User: How does a minibinder grip a surface where exposed hydrophobic side chains sit among acidic ones? The target is a probable glycine cleavage system H protein from a Candidatus Bathyarchaeota archaeon.

Target: MKHEENFQLKVLKWTFQVPKGLFYNENDCWVKIEGHKARVGITDFLQSMATDILFVEFKDVGTEIEQLDEVASFESVKTVLDLISPVSGIIVEVNEKLSERPELVNQDPYGEGWFTVLKLKDFESDRENLLDAQKYFEVLKRKVELEKEKLGKQG

Starting binder: SEREIKKAMIEKFRPLFRAFKAHFEETGEKNYELLDEMLEVIKDVEPRPGVHRNLLRTVPKLLEYAQ

Co-folded model of the target and the binder:
């Protein structure tokens, strides 16, 4: 409980959460390290920009993924986006709930809205290219400044 | 498998959804024949309530986008 602090970025009516204890890439994907496995999803910012997510598509369980490969994709009415893997590994689980309840990604992006679990290949190498929550928060601030007009219209 | 069946049902629906959206984006008009086809697919998935619920949910979102 006490270790689940988030950075928060407040812009207009929006508040974007960035949990501490996760790693991130520049493509707004998060990874949570769970022993020899890693859980992957999209950030609160990315789900907000995508709007209502209607469909999710996964690479198959057993697929070998390199860092920066597409591991999943998701579709809203506005767009189709790729989930760009923060880590290398083998897909061992996909969130089957998202086929019927893709709105979980919007509602709980860091919890029930996860996409895939990978068995890690070499996290020490992957880690060099990842951002901790503080560094991702700085990236997010810059992205929000560039997107300020768009965020105002979604309000 | 059950997963493959559900995936196939969704993949039958998605091209119709995308075609409706693309037509609206190009013309400003709604293609009601595509809407009818989408609704037929939704009816066919009624025996799988989770898939049915999700596909049905997309229609008002698509129509709201188209207005």
């Amino acid at each position: 409980m006490k270790h689940e602090e988030n950075f928060q970025l407040k812009v207009l009516k929006w508040t974007f959460q960035v949990p501490k204890g996760l790693f991130y890439n520049e493509n707004d994907c998060w990874v949570k390290i769970e022993g020899h496995k890693a859980r992957v999803g999209i950030t609160d910012f990315l789900q907000s920009m995508a709007t209502d997510i209607l469909f999710v598509e996964f690479k198959d369980v057993g697929t070998e993924i390199e860092q920066l490969d597409e591991v999943a994709s998701f579709e809203s009415v506005k767009t189709v986006l790729d989930l760009i893997s923060p880590v290398s590994g083998i897909i061992v689980e996909v969130n089957e709930k998202l086929s019927e309840r893709p709105e979980l990604v919007n509602q709980d992006p860091y919890g029930e809205g996860w996409f895939t679990v990978l068995k890690l290949k070499d996290f020490e190498s992957d880690r060099e290219n990842l951002l901790d929550a503080q560094k991702y928060f700085e990236v997010l601030k810059r992205k929000v400044e560039l997107e300020k007009e768009k965020l105002g219209k979604q309000g | 498998s059950e997963r493959e069946i559900k995936k196939a049902m969704i993949e039958k629906f998605r091209p119709l959804f995308r075609a409706f959206k693309a037509h609206f984006e190009e013309t400003g008009e709604k293609n009601y024949e595509l809407l009818d086809e989408m609704l037929e697919v939704i009816k066919d998935v009624e025996p799988r309530p989770g898939v049915h619920r999700n596909l049905l949910r997309t229609v008002p979102k698509l129509l709201e986008y188209a207005q």

Advisor: It has to cover greasy groups without stranding charges away from water. Here binder helices 1 and 3 face target L54, F55 and V77 and the surrounding carboxylates. All structures and binding outcomes are computed, and only experiments could confirm them.

User: Replacements are always in the binder, and the partners I name are the target's. What does R18->G/V51->T/N54->K do? R18 pairs with E75, V51 touches E100, and N54 hydrogen-bonds to the L54 and S99 backbones.

Advisor: Computed binding goes down sharply, and no reliable pose emerges. Glycine removes a salt bridge and lysine may crowd a close-fitting spot, but the effects cannot be separated.

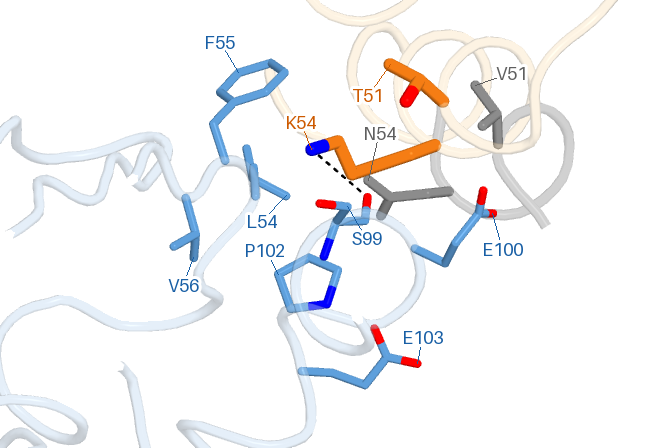
N54->K and V51->T near target L54, S99 and E100, with old side chains gray, new ones orange and the target blue. In every panel, a dashed line is a polar contact in that particular model; only those that persist from model to model count as bonds in the text.

User: What about R14->M/R18->K/N54->D/K61->R? Besides the contacts at 18 and 54, R14 lies on F55 and bridges to E57 and E75, while K61 pairs with D52.

Advisor: It ranks far lower, with its placement uncertain. Removing a positive charge and adding a negative one probably suits this acidic surface poorly.

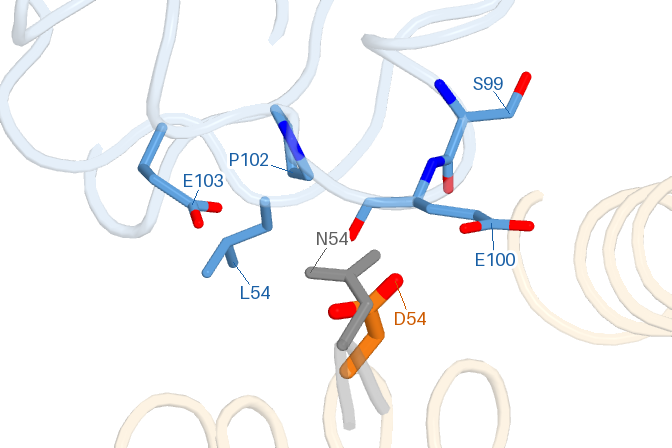
N54->D beside target L54, S99 and E100.

User: And R14->Y/K21->N/L55->R/K61->R? R14 and K61 hold their salt bridges, K21 hydrogen-bonds to the V77 backbone, and L55 grazes F55.

Advisor: Computed binding drops steeply, leaving no trustworthy contacts to inspect. Tyrosine cannot form arginine's salt bridges, and asparagine may be too short to reach target V77.

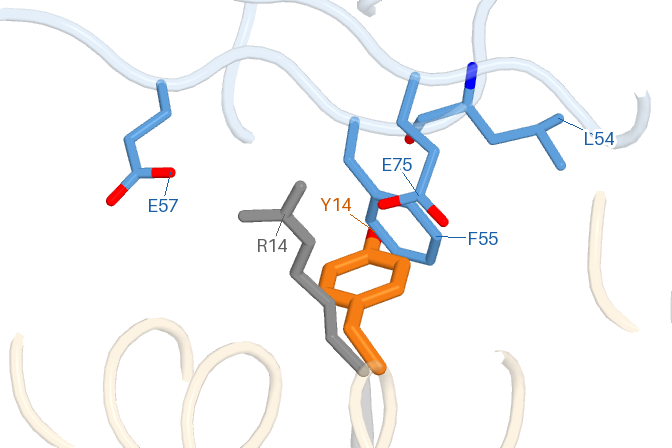
R14->Y, overlaid on the earlier pose, near target F55, E57 and E75.

User: How does R48->Y/N54->H/K61->I fare? Loop residue R48 has no steady partner, N54 bonds to backbone, and K61 pairs with D52.

Advisor: It ranks higher and becomes the running best. H54 keeps the hydrogen bond to target L54 and also packs against it. I61 trades the salt bridge for packing on target D52, L54 and V77, while Y48 stays off the interface. Better coverage of the hydrophobic patch plausibly explains the joint gain.

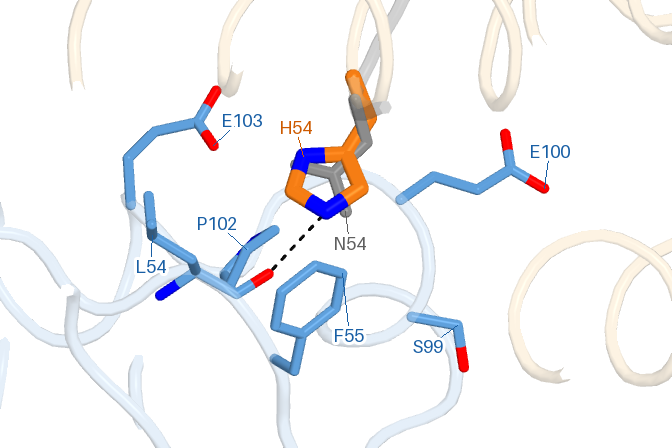
N54->H among target L54, E100 and P102.

User: From there, what about F13->M/R53->Y/L62->I? F13 rests on F55, R53 binds E103 and the E100 backbone, and L62 brushes V77.

Advisor: Computed binding goes down a long way. M13 and I62 keep similar contacts, but Y53 has no steady partner, making the lost arginine the likeliest cause.

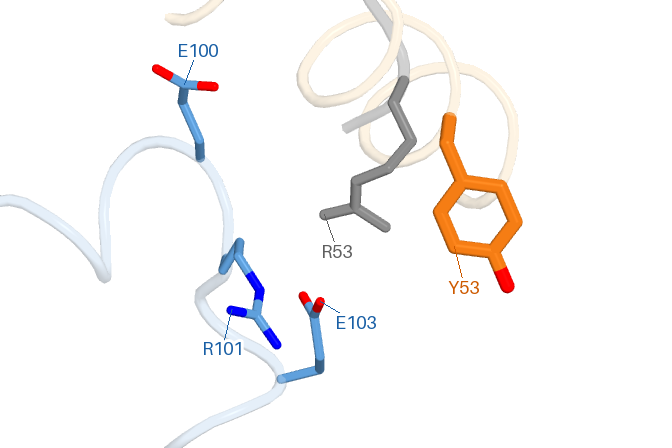
R53->Y near target E100 and E103.

User: Next is R3->D/R14->Y/F17->Y/L62->D. R3 pairs with E96, R14 with E57 and E75, F17 covers L54 and F55, and L62 skims V77.

Advisor: This ranks far lower and has no dependable pose. The new aspartates may repel the target, and a hydroxyl at 17 may be awkward to bury.

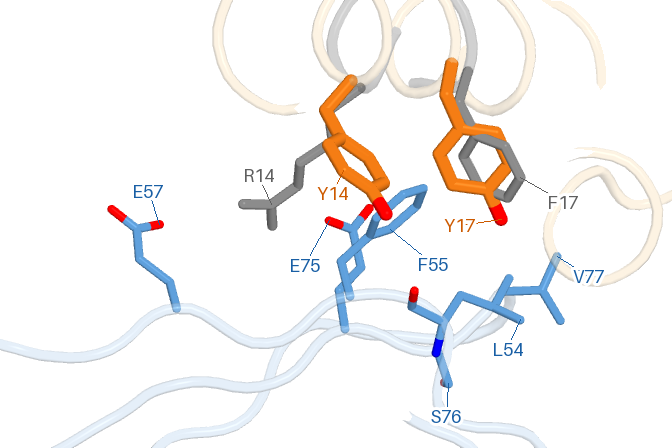
R14->Y and F17->Y, overlaid on the earlier pose, near target L54, F55 and E75.

User: What happens with R18->Y/R53->E/L55->Y? The arginines pair with E75 and E103 respectively, and L55 hardly reaches F55.

Advisor: Computed binding falls heavily. Y18 hydrogen-bonds to target E75 and Y55 packs on target F55, but E53 disengages, and binder I10 and F13 leave F55. The new contacts apparently cannot repay the lost salt bridges and packing.

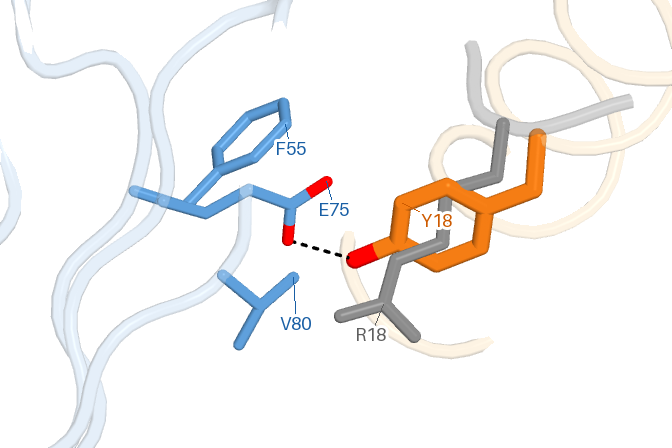
R18->Y beside target E75 and V80.

User: And R18->L/K21->M/I61->T/L62->F? R18 pairs with E75, while K21, I61 and, faintly, L62 all meet V77.

Advisor: The design ranks much lower, without a credible pose. Leucine and methionine cannot supply the old side-chain hydrogen bonds, and threonine probably covers the hydrophobic patch less well.

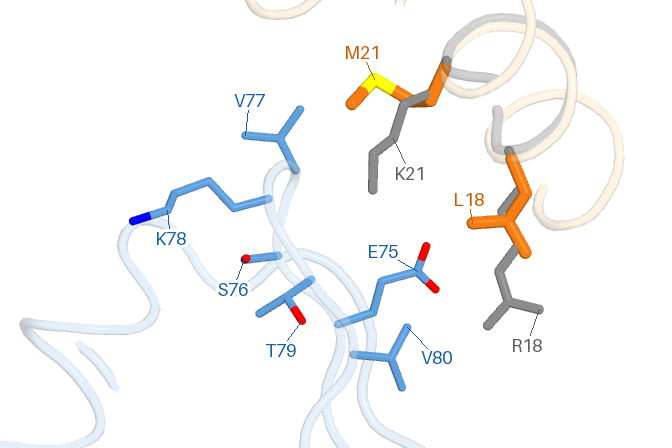
K21->M and R18->L, overlaid on the earlier pose, near target E75 and V77.

User: How about R3->W/K6->E/K21->T/R57->L? R3, K6 and R57 pair with E96, E100 and E103 respectively, and K21 holds V77.

Advisor: Computed binding goes down markedly. W3 packs on target E96, but E6 faces the like charge of E100, T21 scarcely reaches V77, and L57 has no steady contact. Lost charge pairing is the likely problem.

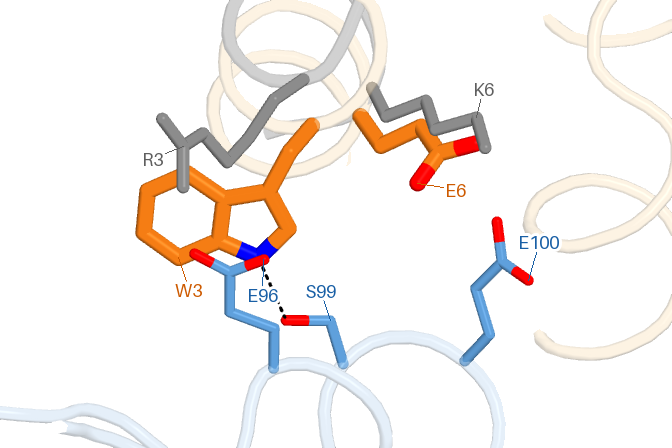
R3->W and K6->E near target E96 and E100.

User: What does K6->R/R18->K/L55->M/R57->N give? K6, R18 and R57 pair with E100, E75 and E103, and L55 grazes F55.

Advisor: It ranks far lower. R6 and K18 preserve their salt bridges, whereas M55 and N57 have no lasting contact. Losing the link to target E103 is the clearest suspect, though lysine at 18 may contribute.

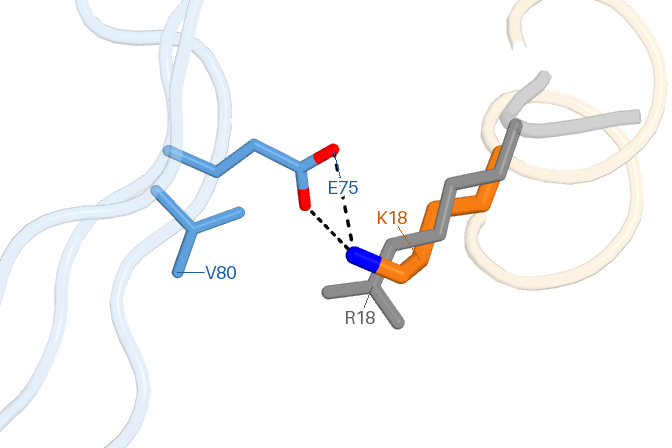
R18->K beside target E75.

User: And F13->Y/R14->K/K21->R/I61->V? F13 and R14 lie on F55, R14 bridges E57 and E75, K21 holds V77, and I61 touches D52, L54 and V77.

Advisor: Computed binding goes down. Y13 stays on target F55 and R21 picks up E75 and the S76 backbone, but K14 loses E75, V61 keeps only V77, and binder I10 leaves F55. Thinner packing may outweigh the new polar contacts.

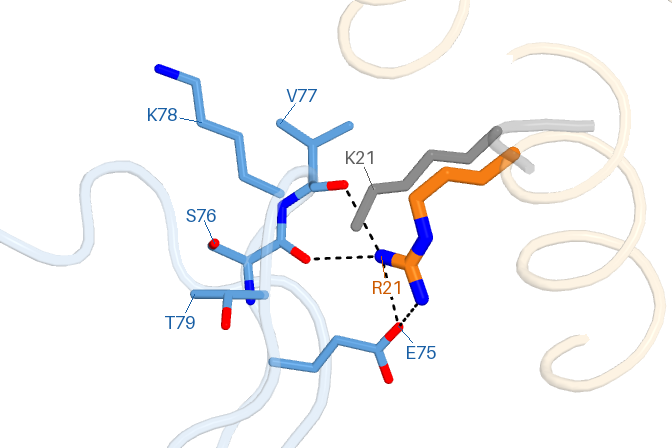
K21->R near target E75, S76 and V77.

User: What about K6->R/L16->I/K30->R? K6 pairs with E100, and the others have no steady partner.

Advisor: The ranking is about level, so the running best stays. R6 keeps the bridge to target E100 and the others remain off the interface, suggesting either positive side chain serves at 6.

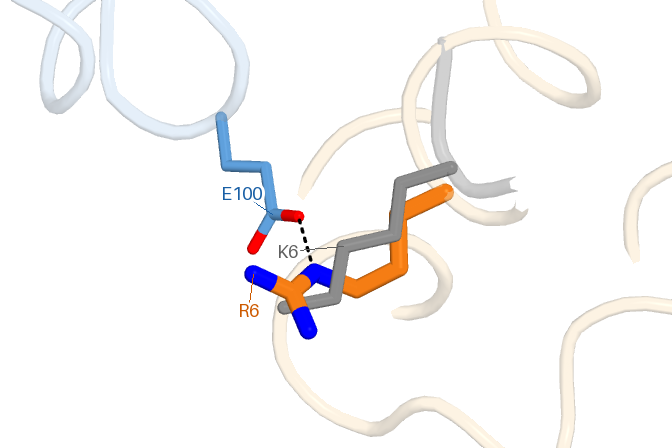
K6->R beside target E100.

User: How does R3->K/K7->E/T58->V/P60->A do? R3 pairs with E96, T58 touches L54, and K7 and P60 have no steady partner.

Advisor: Computed binding goes up, making this the running best. K3 keeps its bridge, V58 packs on target L54 and F55, and binder R57 gains a hydrogen bond to the I53 backbone. Swapping a hydroxyl for a methyl should suit that patch, and A60 may steady helix 3. The gain is collective, and comes despite E7 lying near target E96.

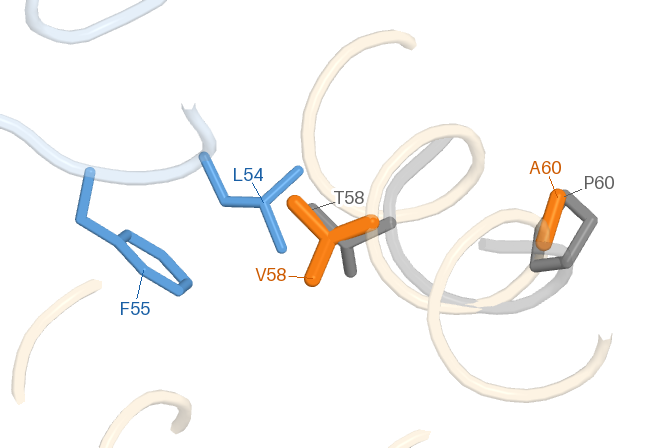
T58->V and P60->A, with target L54 and F55.

User: On that design, what about R14->Q/N31->S/L35->H/E37->Q? Only R14 touches the target, at F55, E57 and E75.

Advisor: Computed binding is essentially unchanged, and nothing is carried forward. Q14 still packs on target F55 and hydrogen-bonds to E75, while the rest stay clear. A positive charge at 14 therefore seems dispensable here.

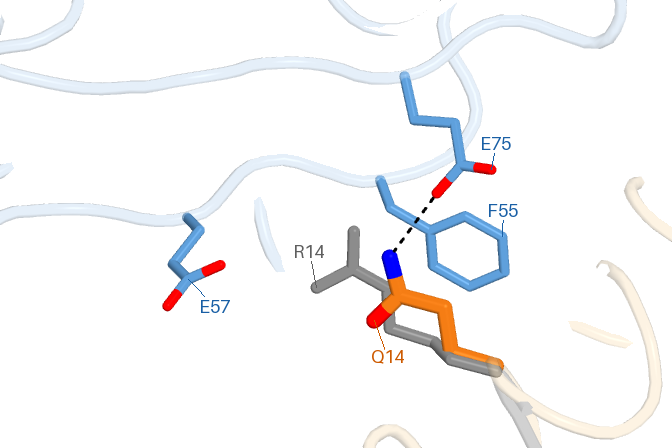
R14->Q near target F55, E57 and E75.

User: And R14->Y/V51->L/H54->D? R14 spans F55, E57 and E75, V51 contacts E100, and H54 bonds to the L54 backbone.

Advisor: It ranks far lower. Y14 and L51 keep only packing contacts, while D54 loses target L54 and sits near E103. Charge repulsion there, with the missing hydrogen bonds, is a plausible cause.

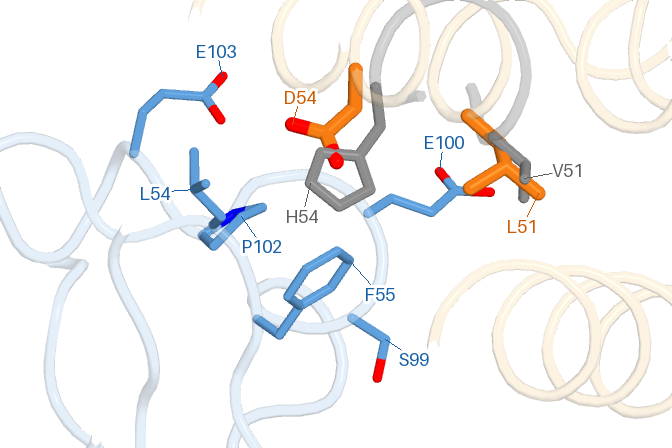
H54->D and V51->L near target L54, E100 and E103.

User: What of K3->N/R53->H/H54->I/L62->M? K3 pairs with E96, R53 with E103, H54 holds L54, and L62 brushes V77.

Advisor: Computed binding goes down sharply. N3 and M62 lose contact, H53 barely reaches target E100 and E103, and I54 packs on F55 and P102. The vanished salt bridges probably matter, though branched isoleucine may also fit badly.

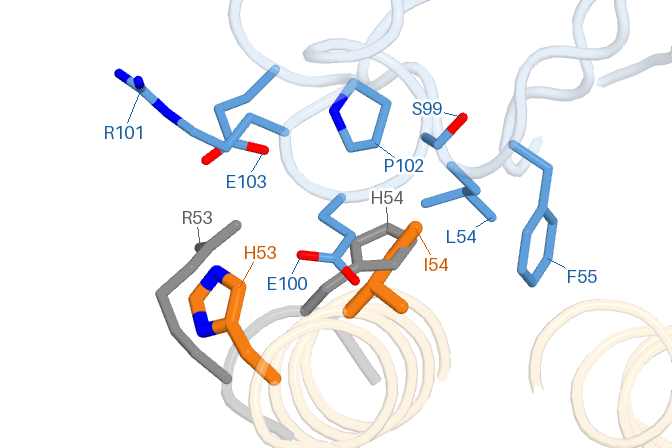
H54->I and R53->H near target F55, P102 and E103.

User: How about R14->L/R53->E/R57->H? R14 spans F55, E57 and E75, R53 and R57 share E103, and R57 also reaches D52 and I53.

Advisor: This ranks lower. L14 stays on target F55, but E53 and H57 disengage, presumably costing the hold on E103. The contacts do not explain why the drop is milder than in other rounds replacing these arginines.

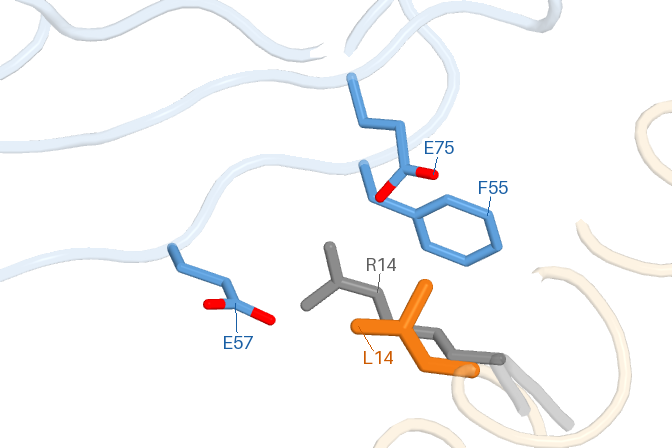
R14->L near target F55, E57 and E75.

User: And E25->R/H54->L/I61->V? E25 grazes V77, H54 bonds to the L54 backbone, and I61 touches D52, L54 and V77.

Advisor: It ranks about the same and is not kept. Binder L54 packs on target E100 and P102 without the hydrogen bond, V61 keeps isoleucine's partners, and R25 has none. Binder K21 gains target E75 and S76, perhaps compensating.

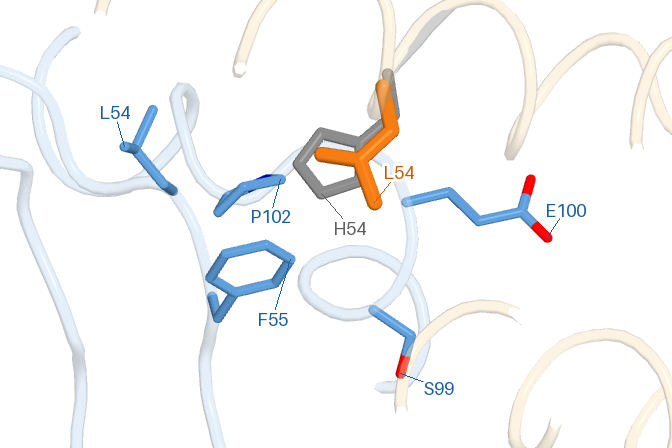
H54->L near target E100 and P102.

User: Which design comes out best, and what does this target want?

Advisor: The best combines R48->Y/N54->H/K61->I with R3->K/K7->E/T58->V/P60->A. It ranks far higher than the start, with a confidently predicted interface.

Final binder: SEKEIKEAMIEKFRPLFRAFKAHFEETGEKNYELLDEMLEVIKDVEPYPGVHRHLLRVVAILLEYAQ

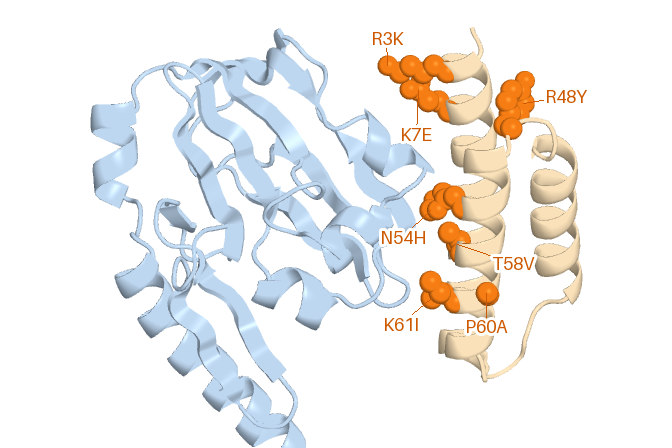
The final complex, with the target pale blue, the binder pale orange and side chains changed from the start as orange spheres.

The predictions favor a hydrophobic center ringed by positive charges. Binder I10, F13, F17, V58, I61 and Y65 cover target L54, F55 and V77. Around them, lysine or arginine at 3 and 6 meets target E96 and E100, R18 meets E75, K21 reaches the V77 backbone, and R53 and R57 hold E103. Every design replacing R18, K21, R53 or R57 ranks lower, although always with other replacements alongside.

Position 54 appears to suit histidine, asparagine or leucine, and position 14 tolerates glutamine, which keeps both packing and a hydrogen bond. The predictions argue against acidic residues at 6, 53 or 54, and against trading the long, charged side chains at 18, 53 and 57 for neutral ones.